The target was a lipoyl-binding domain-containing protein from Actinomycetota.

Target sequence: MAIDITVPDISGEPAEVYLSEWLVGVGDEVAEGASIAVIEADKAQVEIITPSAGRVVTLHAQPDDQIRVGQVIAVLESP

Starting nanobody, numbered sequentially: EVQLVESGGGLVQTGGSLRLSCTASGSISIFSYMGWYRQVPGTQYELVAGITLRGRTRYEDSVKGRFTISRDNAKNTLYLQMNSLKPEDTGMYYCAGRLRGTLDYSWGQGTQVTVSS

Computed backbone of the complex, before any changes:
């Protein structure tokens, strides 16, 4: 089953959001609650965690790309 | 372990300028994000300016147009050019960098900036 990782709504206000860095790469296995990325939202560097365990299949953004709340930025595949 | 050492702080009059430097003991390309933070005694740290490895910059609203962050990878140094200084800019300024691929930050010891009226 594919698991979409989306950009969370940190502030509840429209804001420019950027991908800051990936903490994982394609092919990596991650546990539930693992940090997989850092984003910049509303001047803050904020970690993105995965809600479930899986293997990273796709990363849809590069560091410094502008991204939007709700955008799918990564896809995991459940074990 | 890469160490960060700040310099360039001091006492300056309102309207003056200072240039802060943060020299790393090794390559600053190991940091995915670097920044300058400041603290007025008894307050929380605040981000003053940040810069990503690819060069995108970010500034706290009160310093936009007056401060410029830059990095020189060949010299392993992060800079903060501070112009049009105000008494409100007084504080201890710290250099910090987040190591690539981690949530771990390295911090300097700080340099004092004091702006007299």
């Amino acid at each position: 089953m594919a698991i979409d990782i989306t950009v969370p709504d940190i502030s509840g206000e429209p804001a420019e959001v950027y991908l800051s860095e990936w903490l994982v790469g394609v092919g990596d296995e991650v546990a539930e609650g693992a940090s997989i990325a850092v984003i910049e939202a509303d001047k803050a560097q904020v970690e993105i965690i995965t809600p479930s365990a899986g293997r990273v299949v796709t990363l849809h953004a590069q560091p410094d790309d502008q991204i939007r709340v709700g955008q799918v930025i990564a896809v995991l595949e459940s074990p | 372990e890469v160490q960060l050492v700040e310099s360039g702080g001091g006492l300056v009059q309102t309207g003056g300028s200072l240039r802060l430097s943060c020299t790393a003991s090794g390559s600053i390309s190991i940091f995915s994000y670097m920044g300058w933070y400041r603290q007025v005694p008894g307050t929380q740290y605040e981000l003053v300016a940040g810069i990503t490895l690819r060069g995108r910059t970010r500034y706290e609203d009160s310093v936009k147009g007056r401060f410029t962050i830059s990095r020189d990878n060949a010299k392993n140094t992060l800079y903060l050019q501070m112009n049009s200084l105000k008494p409100e800019d007084t504080g201890m300024y710290y250099c910090a960098g987040r190591l690539r691929g981690t949530l771990d930050y390295s911090w300097g010891q700080g340099t004092q900036v004091t702006v007299s009226s």

All structures and effects on binding described here came from a prediction model, and none was measured in a laboratory.

## Design 1: T52S+L99F

T52S+L99F was predicted to be tolerated, leaving the starting nanobody as the current lead. In CDR2, serine kept threonine's hydrogen bond to target D64 but gave up its packing there, while binder R56 came to rest against D64. In CDR3, F99 only grazed target E21, as leucine had.

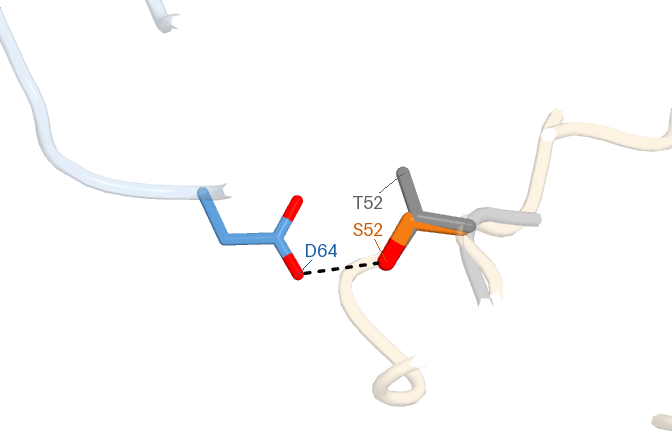
T52S beside target D64, with the old side chain in gray, the new one in orange and target residues in blue. Throughout, dashed lines are the polar contacts of just the one model drawn; a bond that most other predictions lack is treated as absent in the text.

## Design 2: S32Q

S32Q, in CDR1, was predicted to bind better and became the current lead. Serine had hydrogen-bonded to target E21. The longer glutamine lay against E21 and reached the backbone of target S20 with a hydrogen bond. That fit apparently outweighed the loss of a salt bridge between binder D61 and target K43.

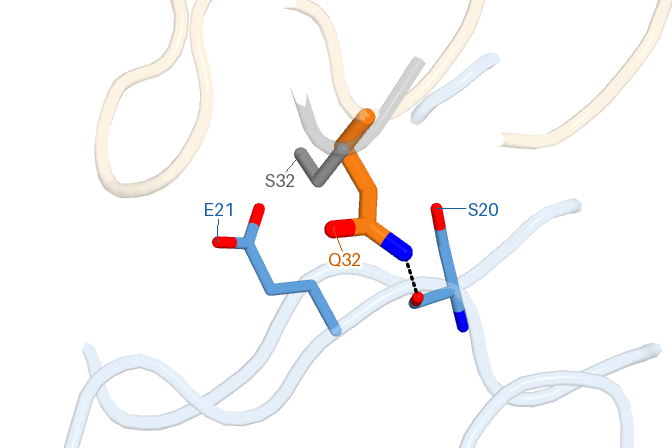
S32Q with target S20 and E21.

## Design 3: L53S+L99R

The predicted effect of L53S+L99R was negative. Neither position touched the target consistently, before or after. Elsewhere, binder R54 lost its hydrogen bond to the backbone of target P63, and binder R98 gained packing against target Q45. The cost may have been indirect, through loop shape, and could not be assigned to either replacement.

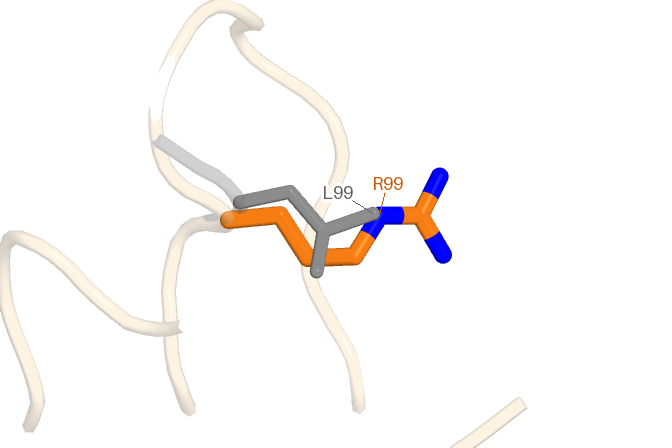
L99R, with no target residue near enough to be drawn.

## Design 4: L103P

L103P was strongly disfavored by the calculation. This CDR3 leucine had rested against target E47, and with proline the nanobody could not be placed reliably. Proline shortens the side chain and restricts the backbone, so it may have both removed the contact and distorted the loop.

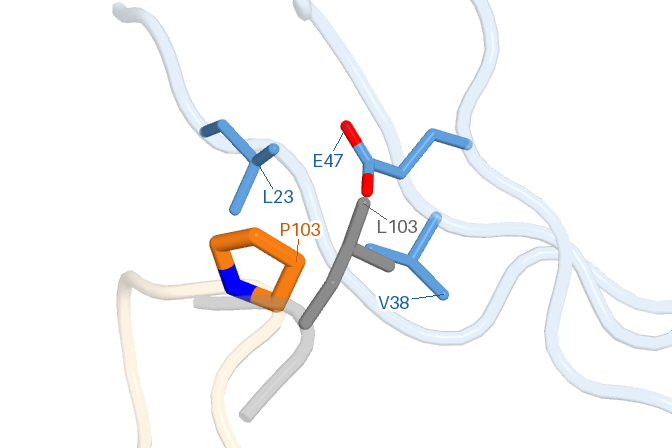
L103P with target L23, V38 and E47.

## Design 5: Q32G+T52R

Q32G+T52R was predicted to bind far worse, and its placement was uncertain. Glycine removed the side chain that had engaged target S20 and E21. Arginine could in principle pair with target D64, but may have been too large for the space where threonine had hydrogen-bonded to it. Either replacement could have been responsible.

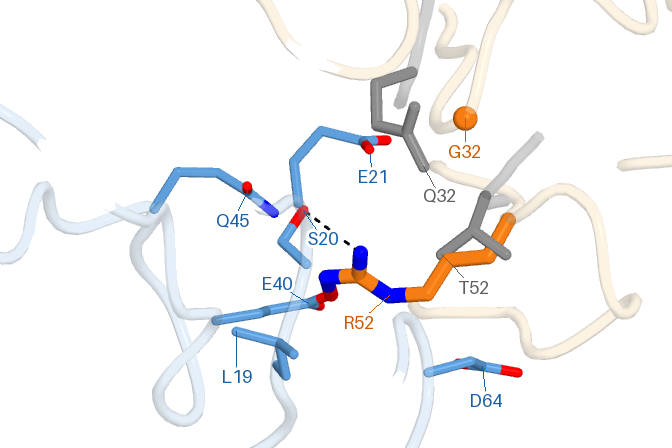
Q32G+T52R with target residues including S20, E21 and D64.

## Design 6: R56D+L103I

R56D+L103I was predicted to be severely damaging, and no dependable complex emerged. R56, in CDR2, had formed salt bridges with target E40 and D64 and lain against target Y18. Aspartate would bring a negative charge to those acids, making repulsion a plausible cause. Isoleucine also reshaped the side chain facing target E47, with an unknown share in the result.

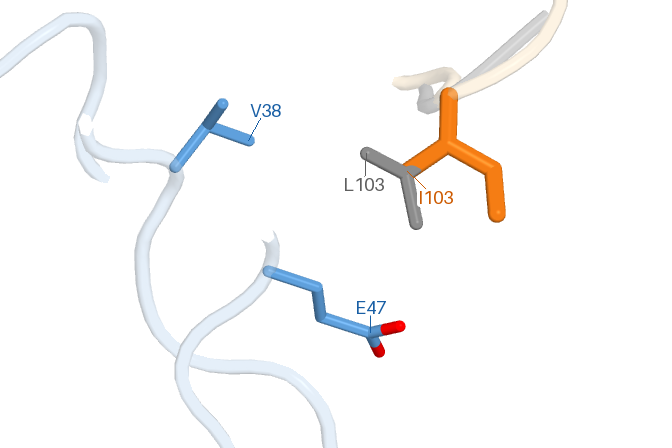
L103I overlaid on the earlier design's pose, with target V38 and E47.

## Design 7: R100S+G101Q

R100S+G101Q had a large negative predicted effect and left the binding mode unresolved. In CDR3, R100 had only brushed target E21, whereas the G101 backbone had hydrogen-bonded to it. The pair removed a positive charge near that acid and added a side chain where the loop may have needed glycine's compactness.

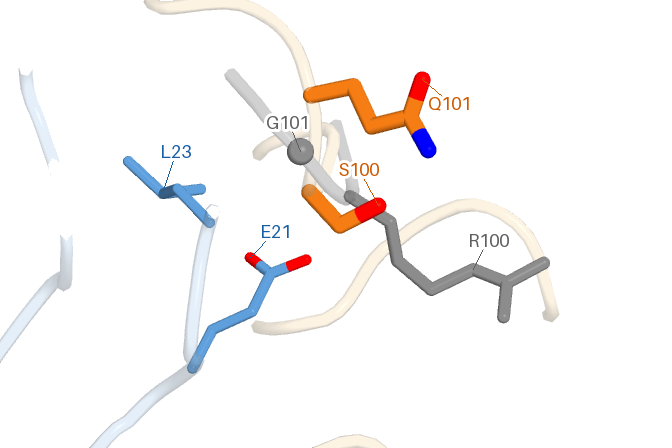
R100S+G101Q overlaid on the earlier design's pose, with target E21 and L23.

## Design 8: R100F

R100F was predicted to bind worse. Phenylalanine made fuller contact with target E21 than arginine had, and binder R98 and L103 gained packing against target Q45, but binder R54 lost its hydrogen bond to the target P63 backbone. The extra packing did not pay off, perhaps because a positive charge suited this acidic surface better than a nonpolar ring.

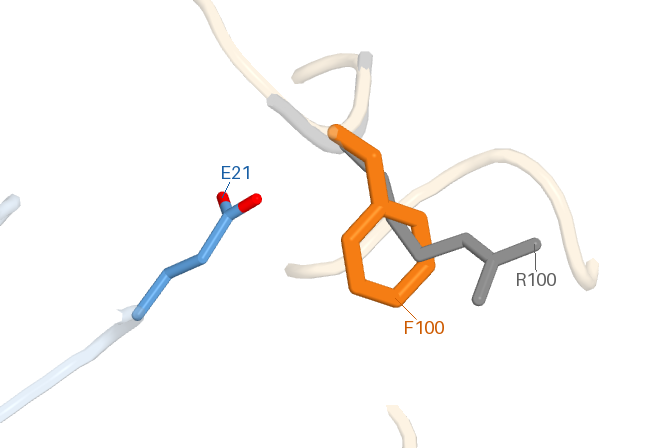
R100F beside target E21.

## Design 9: G101W

The calculation strongly disfavored G101W and found no trustworthy arrangement for it. Glycine had let the backbone hydrogen-bond to target E21. Since the design carrying glutamine here had also fared badly, this spot probably had little room for a large side chain, or needed a backbone shape that glycine adopts easily.

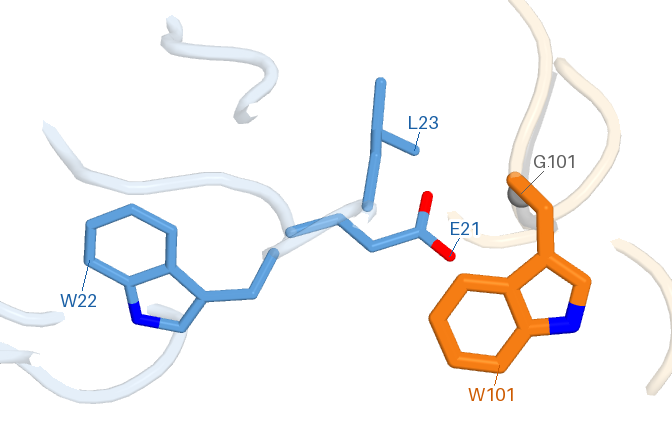
G101W overlaid on the earlier design's pose, with target E21, W22 and L23.

## Design 10: Y33G+L103P

Y33G+L103P was predicted to be highly damaging, with no well-defined complex. It removed the CDR1 ring that had lain against target Q45 and the leucine that had met target E47. L103P alone had already caused a large drop, so this design revealed little about position 33.

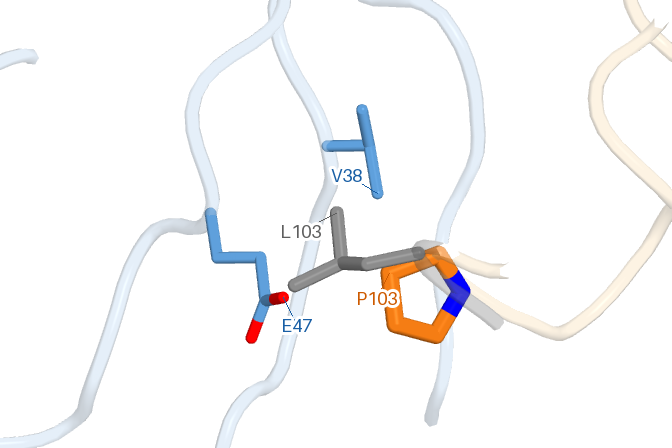
L103P with target V38 and E47.

## Design 11: R98L

R98L was predicted to bind far worse and could not be positioned with confidence. From CDR3, arginine had formed a salt bridge with target E21, hydrogen-bonded to target S20 and Q45, and leaned on target V38. Leucine offered nonpolar surface but neither charge nor side-chain hydrogen bonds, which likely explained the loss.

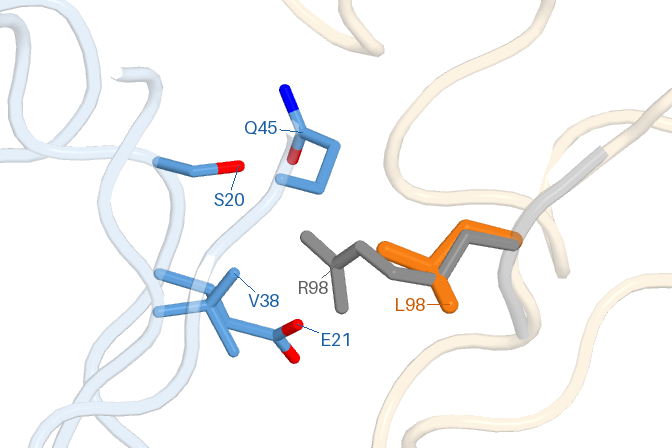
R98L overlaid on the earlier design's pose, with target S20, E21, V38 and Q45.

## Design 12: T52S

T52S was predicted to be advantageous and joined S32Q in the current lead. Serine kept the hydrogen bond to target D64 without threonine's packing, and binder Y33 gained contact with target E40. Dropping the methyl group may have let neighboring residues settle closer. Design 1 had shown no such benefit, but it also carried L99F and lacked S32Q.

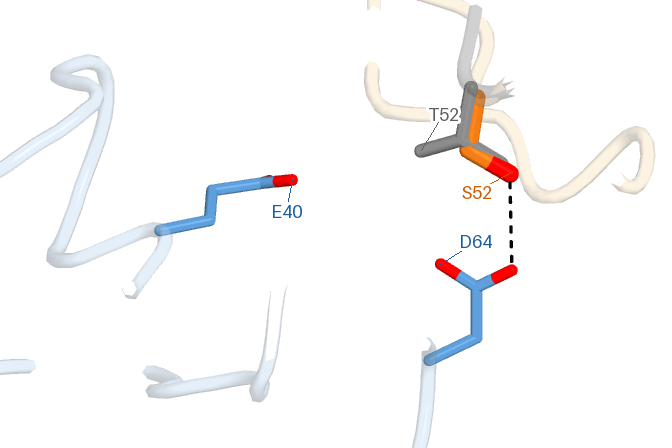
T52S with target E40 and D64.

## Design 13: Y33L+R100T

The predicted effect of Y33L+R100T was strongly negative, and the nanobody's position became uncertain. Leucine replaced the flat ring that had covered target E40 and Q45, while threonine removed the positive charge at the edge of target E21. Both losses could have mattered.

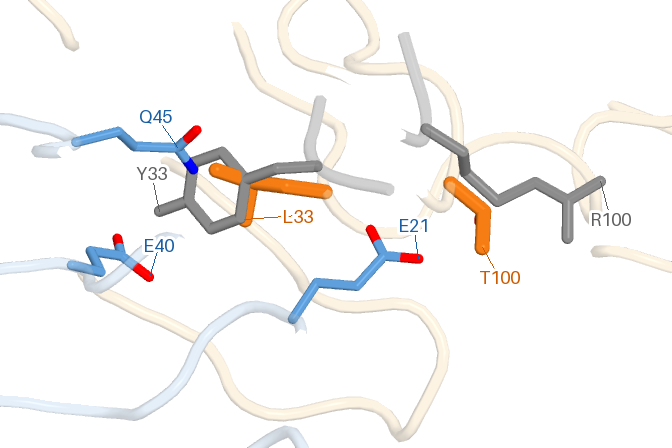
Y33L+R100T with target E21, E40 and Q45.

## Design 14: R56S

R56S was heavily disfavored by the calculation, which gave no reliable complex. Short, neutral serine could not reproduce arginine's salt bridges to target E40 and D64 or its contact with target Y18. Losing arginine was thus costly even without the negative charge introduced in design 6.

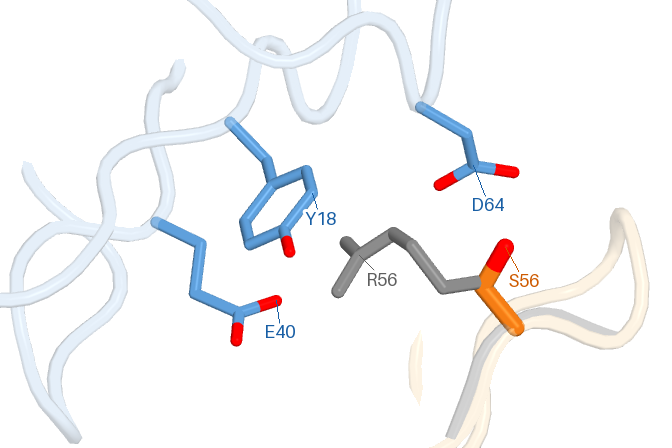
R56S overlaid on the earlier design's pose, with target Y18, E40 and D64.

## Design 15: Y33F+Y105I

Y33F+Y105I was predicted to bind better, and both replacements entered the current lead. Phenylalanine preserved the ring's contacts with target E40 and Q45 without the hydroxyl. In CDR3, Y105 had just skimmed Q45, and isoleucine made no lasting contact. These contacts did not explain the gain, and neither replacement was tested alone.

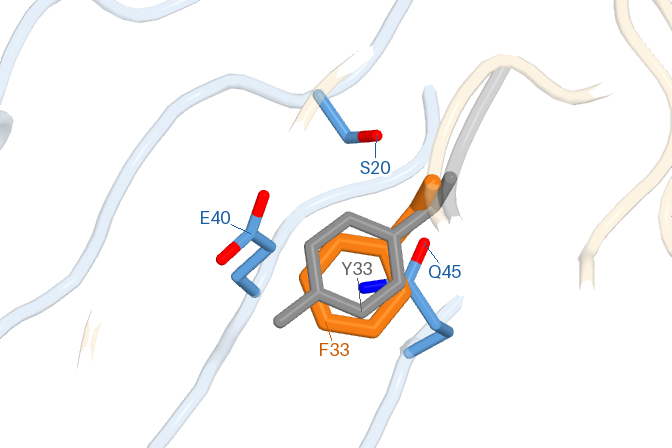
Y33F with target S20, E40 and Q45.

## Design 16: Q32H+F33Y

Q32H+F33Y was predicted to be very damaging and gave no convincing binding mode. The stiffer histidine may have been unable to follow glutamine along target E21 to the S20 backbone. Tyrosine restored a hydroxyl near target E40 and Q45. It had been compatible with earlier leads, though those lacked I105.

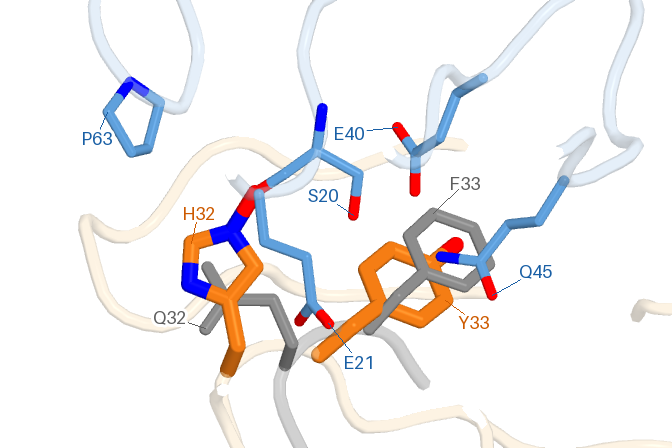
Q32H+F33Y with target residues including S20, E21, E40 and Q45.

## Design 17: F33H+R98T

F33H+R98T was predicted to bind much worse, with its orientation left in doubt. Histidine put a smaller, polar ring by target E40 and Q45. Threonine lacked arginine's reach and charge for target S20, E21, V38 and Q45. The result agreed with R98L, although histidine may have contributed.

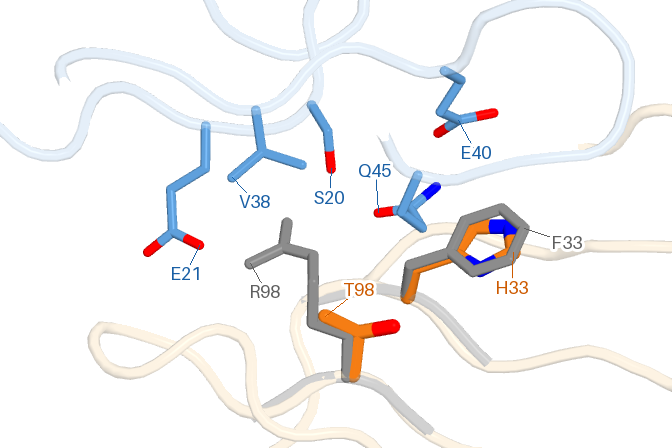
F33H+R98T overlaid on the earlier design's pose, with target S20, E21, V38, E40 and Q45.

## Design 18: F33Y+S52T

F33Y+S52T had a large negative predicted effect. Tyrosine kept contact with target Q45 but not E40, while threonine held the hydrogen bond to target D64 and regained packing there. Binder R54 recovered its bond to the target P63 backbone. However, binder R58 lost its hydrogen bond to the target E16 backbone and its contact with target Y18, and binder R98 lost packing against Q45. The two slightly larger side chains may together have shifted the interface.

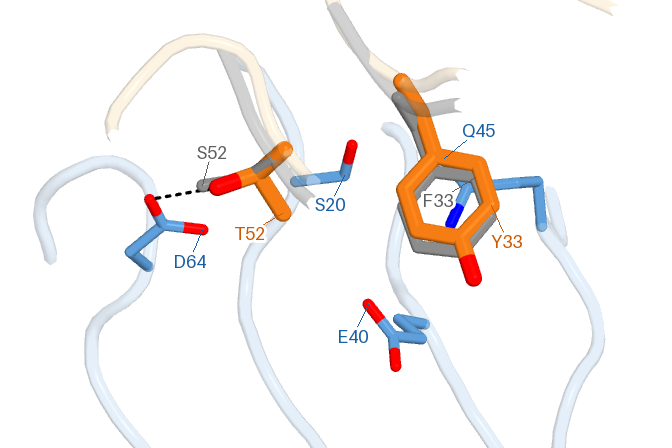
F33Y+S52T with target S20, E40, Q45 and D64.

## The resulting nanobody

Design 15 was the best overall, carrying S32Q+Y33F+T52S+Y105I. It was predicted to bind far better than the starting nanobody, with moderate confidence in the modelled interface.

Final sequence: EVQLVESGGGLVQTGGSLRLSCTASGSISIFQFMGWYRQVPGTQYELVAGISLRGRTRYEDSVKGRFTISRDNAKNTLYLQMNSLKPEDTGMYYCAGRLRGTLDISWGQGTQVTVSS

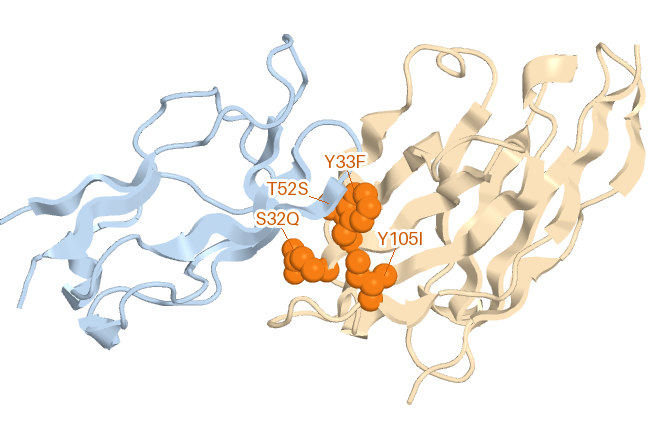
The final complex, with the target in pale blue, the binder in pale orange and side chains differing from the start as orange spheres.

## What the predictions favored

The predictions favored arginines reaching into the target's acidic surface. Binder R56 paired with target E40 and D64, and binder R98 tied together target S20, E21, V38 and Q45. Binder R58 also paired with E40, lay against Y18 and hydrogen-bonded to the E16 and D42 backbones, while framework E46 and L47 met target K43, though none of these binder positions was varied.

Around them, the calculation preferred glutamine at binder position 32 for target S20 and E21, and a small hydroxyl side chain at 52 for D64. An aromatic ring at 33 covered E40 and Q45, with phenylalanine favored in combination with I105. In CDR3, glycine at 101 offered its backbone to E21, and leucine at 103 rested against E47.

The predictions argued against removing R56 or R98, adding bulk at 101 or placing proline at 103. Every design that replaced R100 was also disfavored despite its marginal contact, even when the new side chain touched the target more.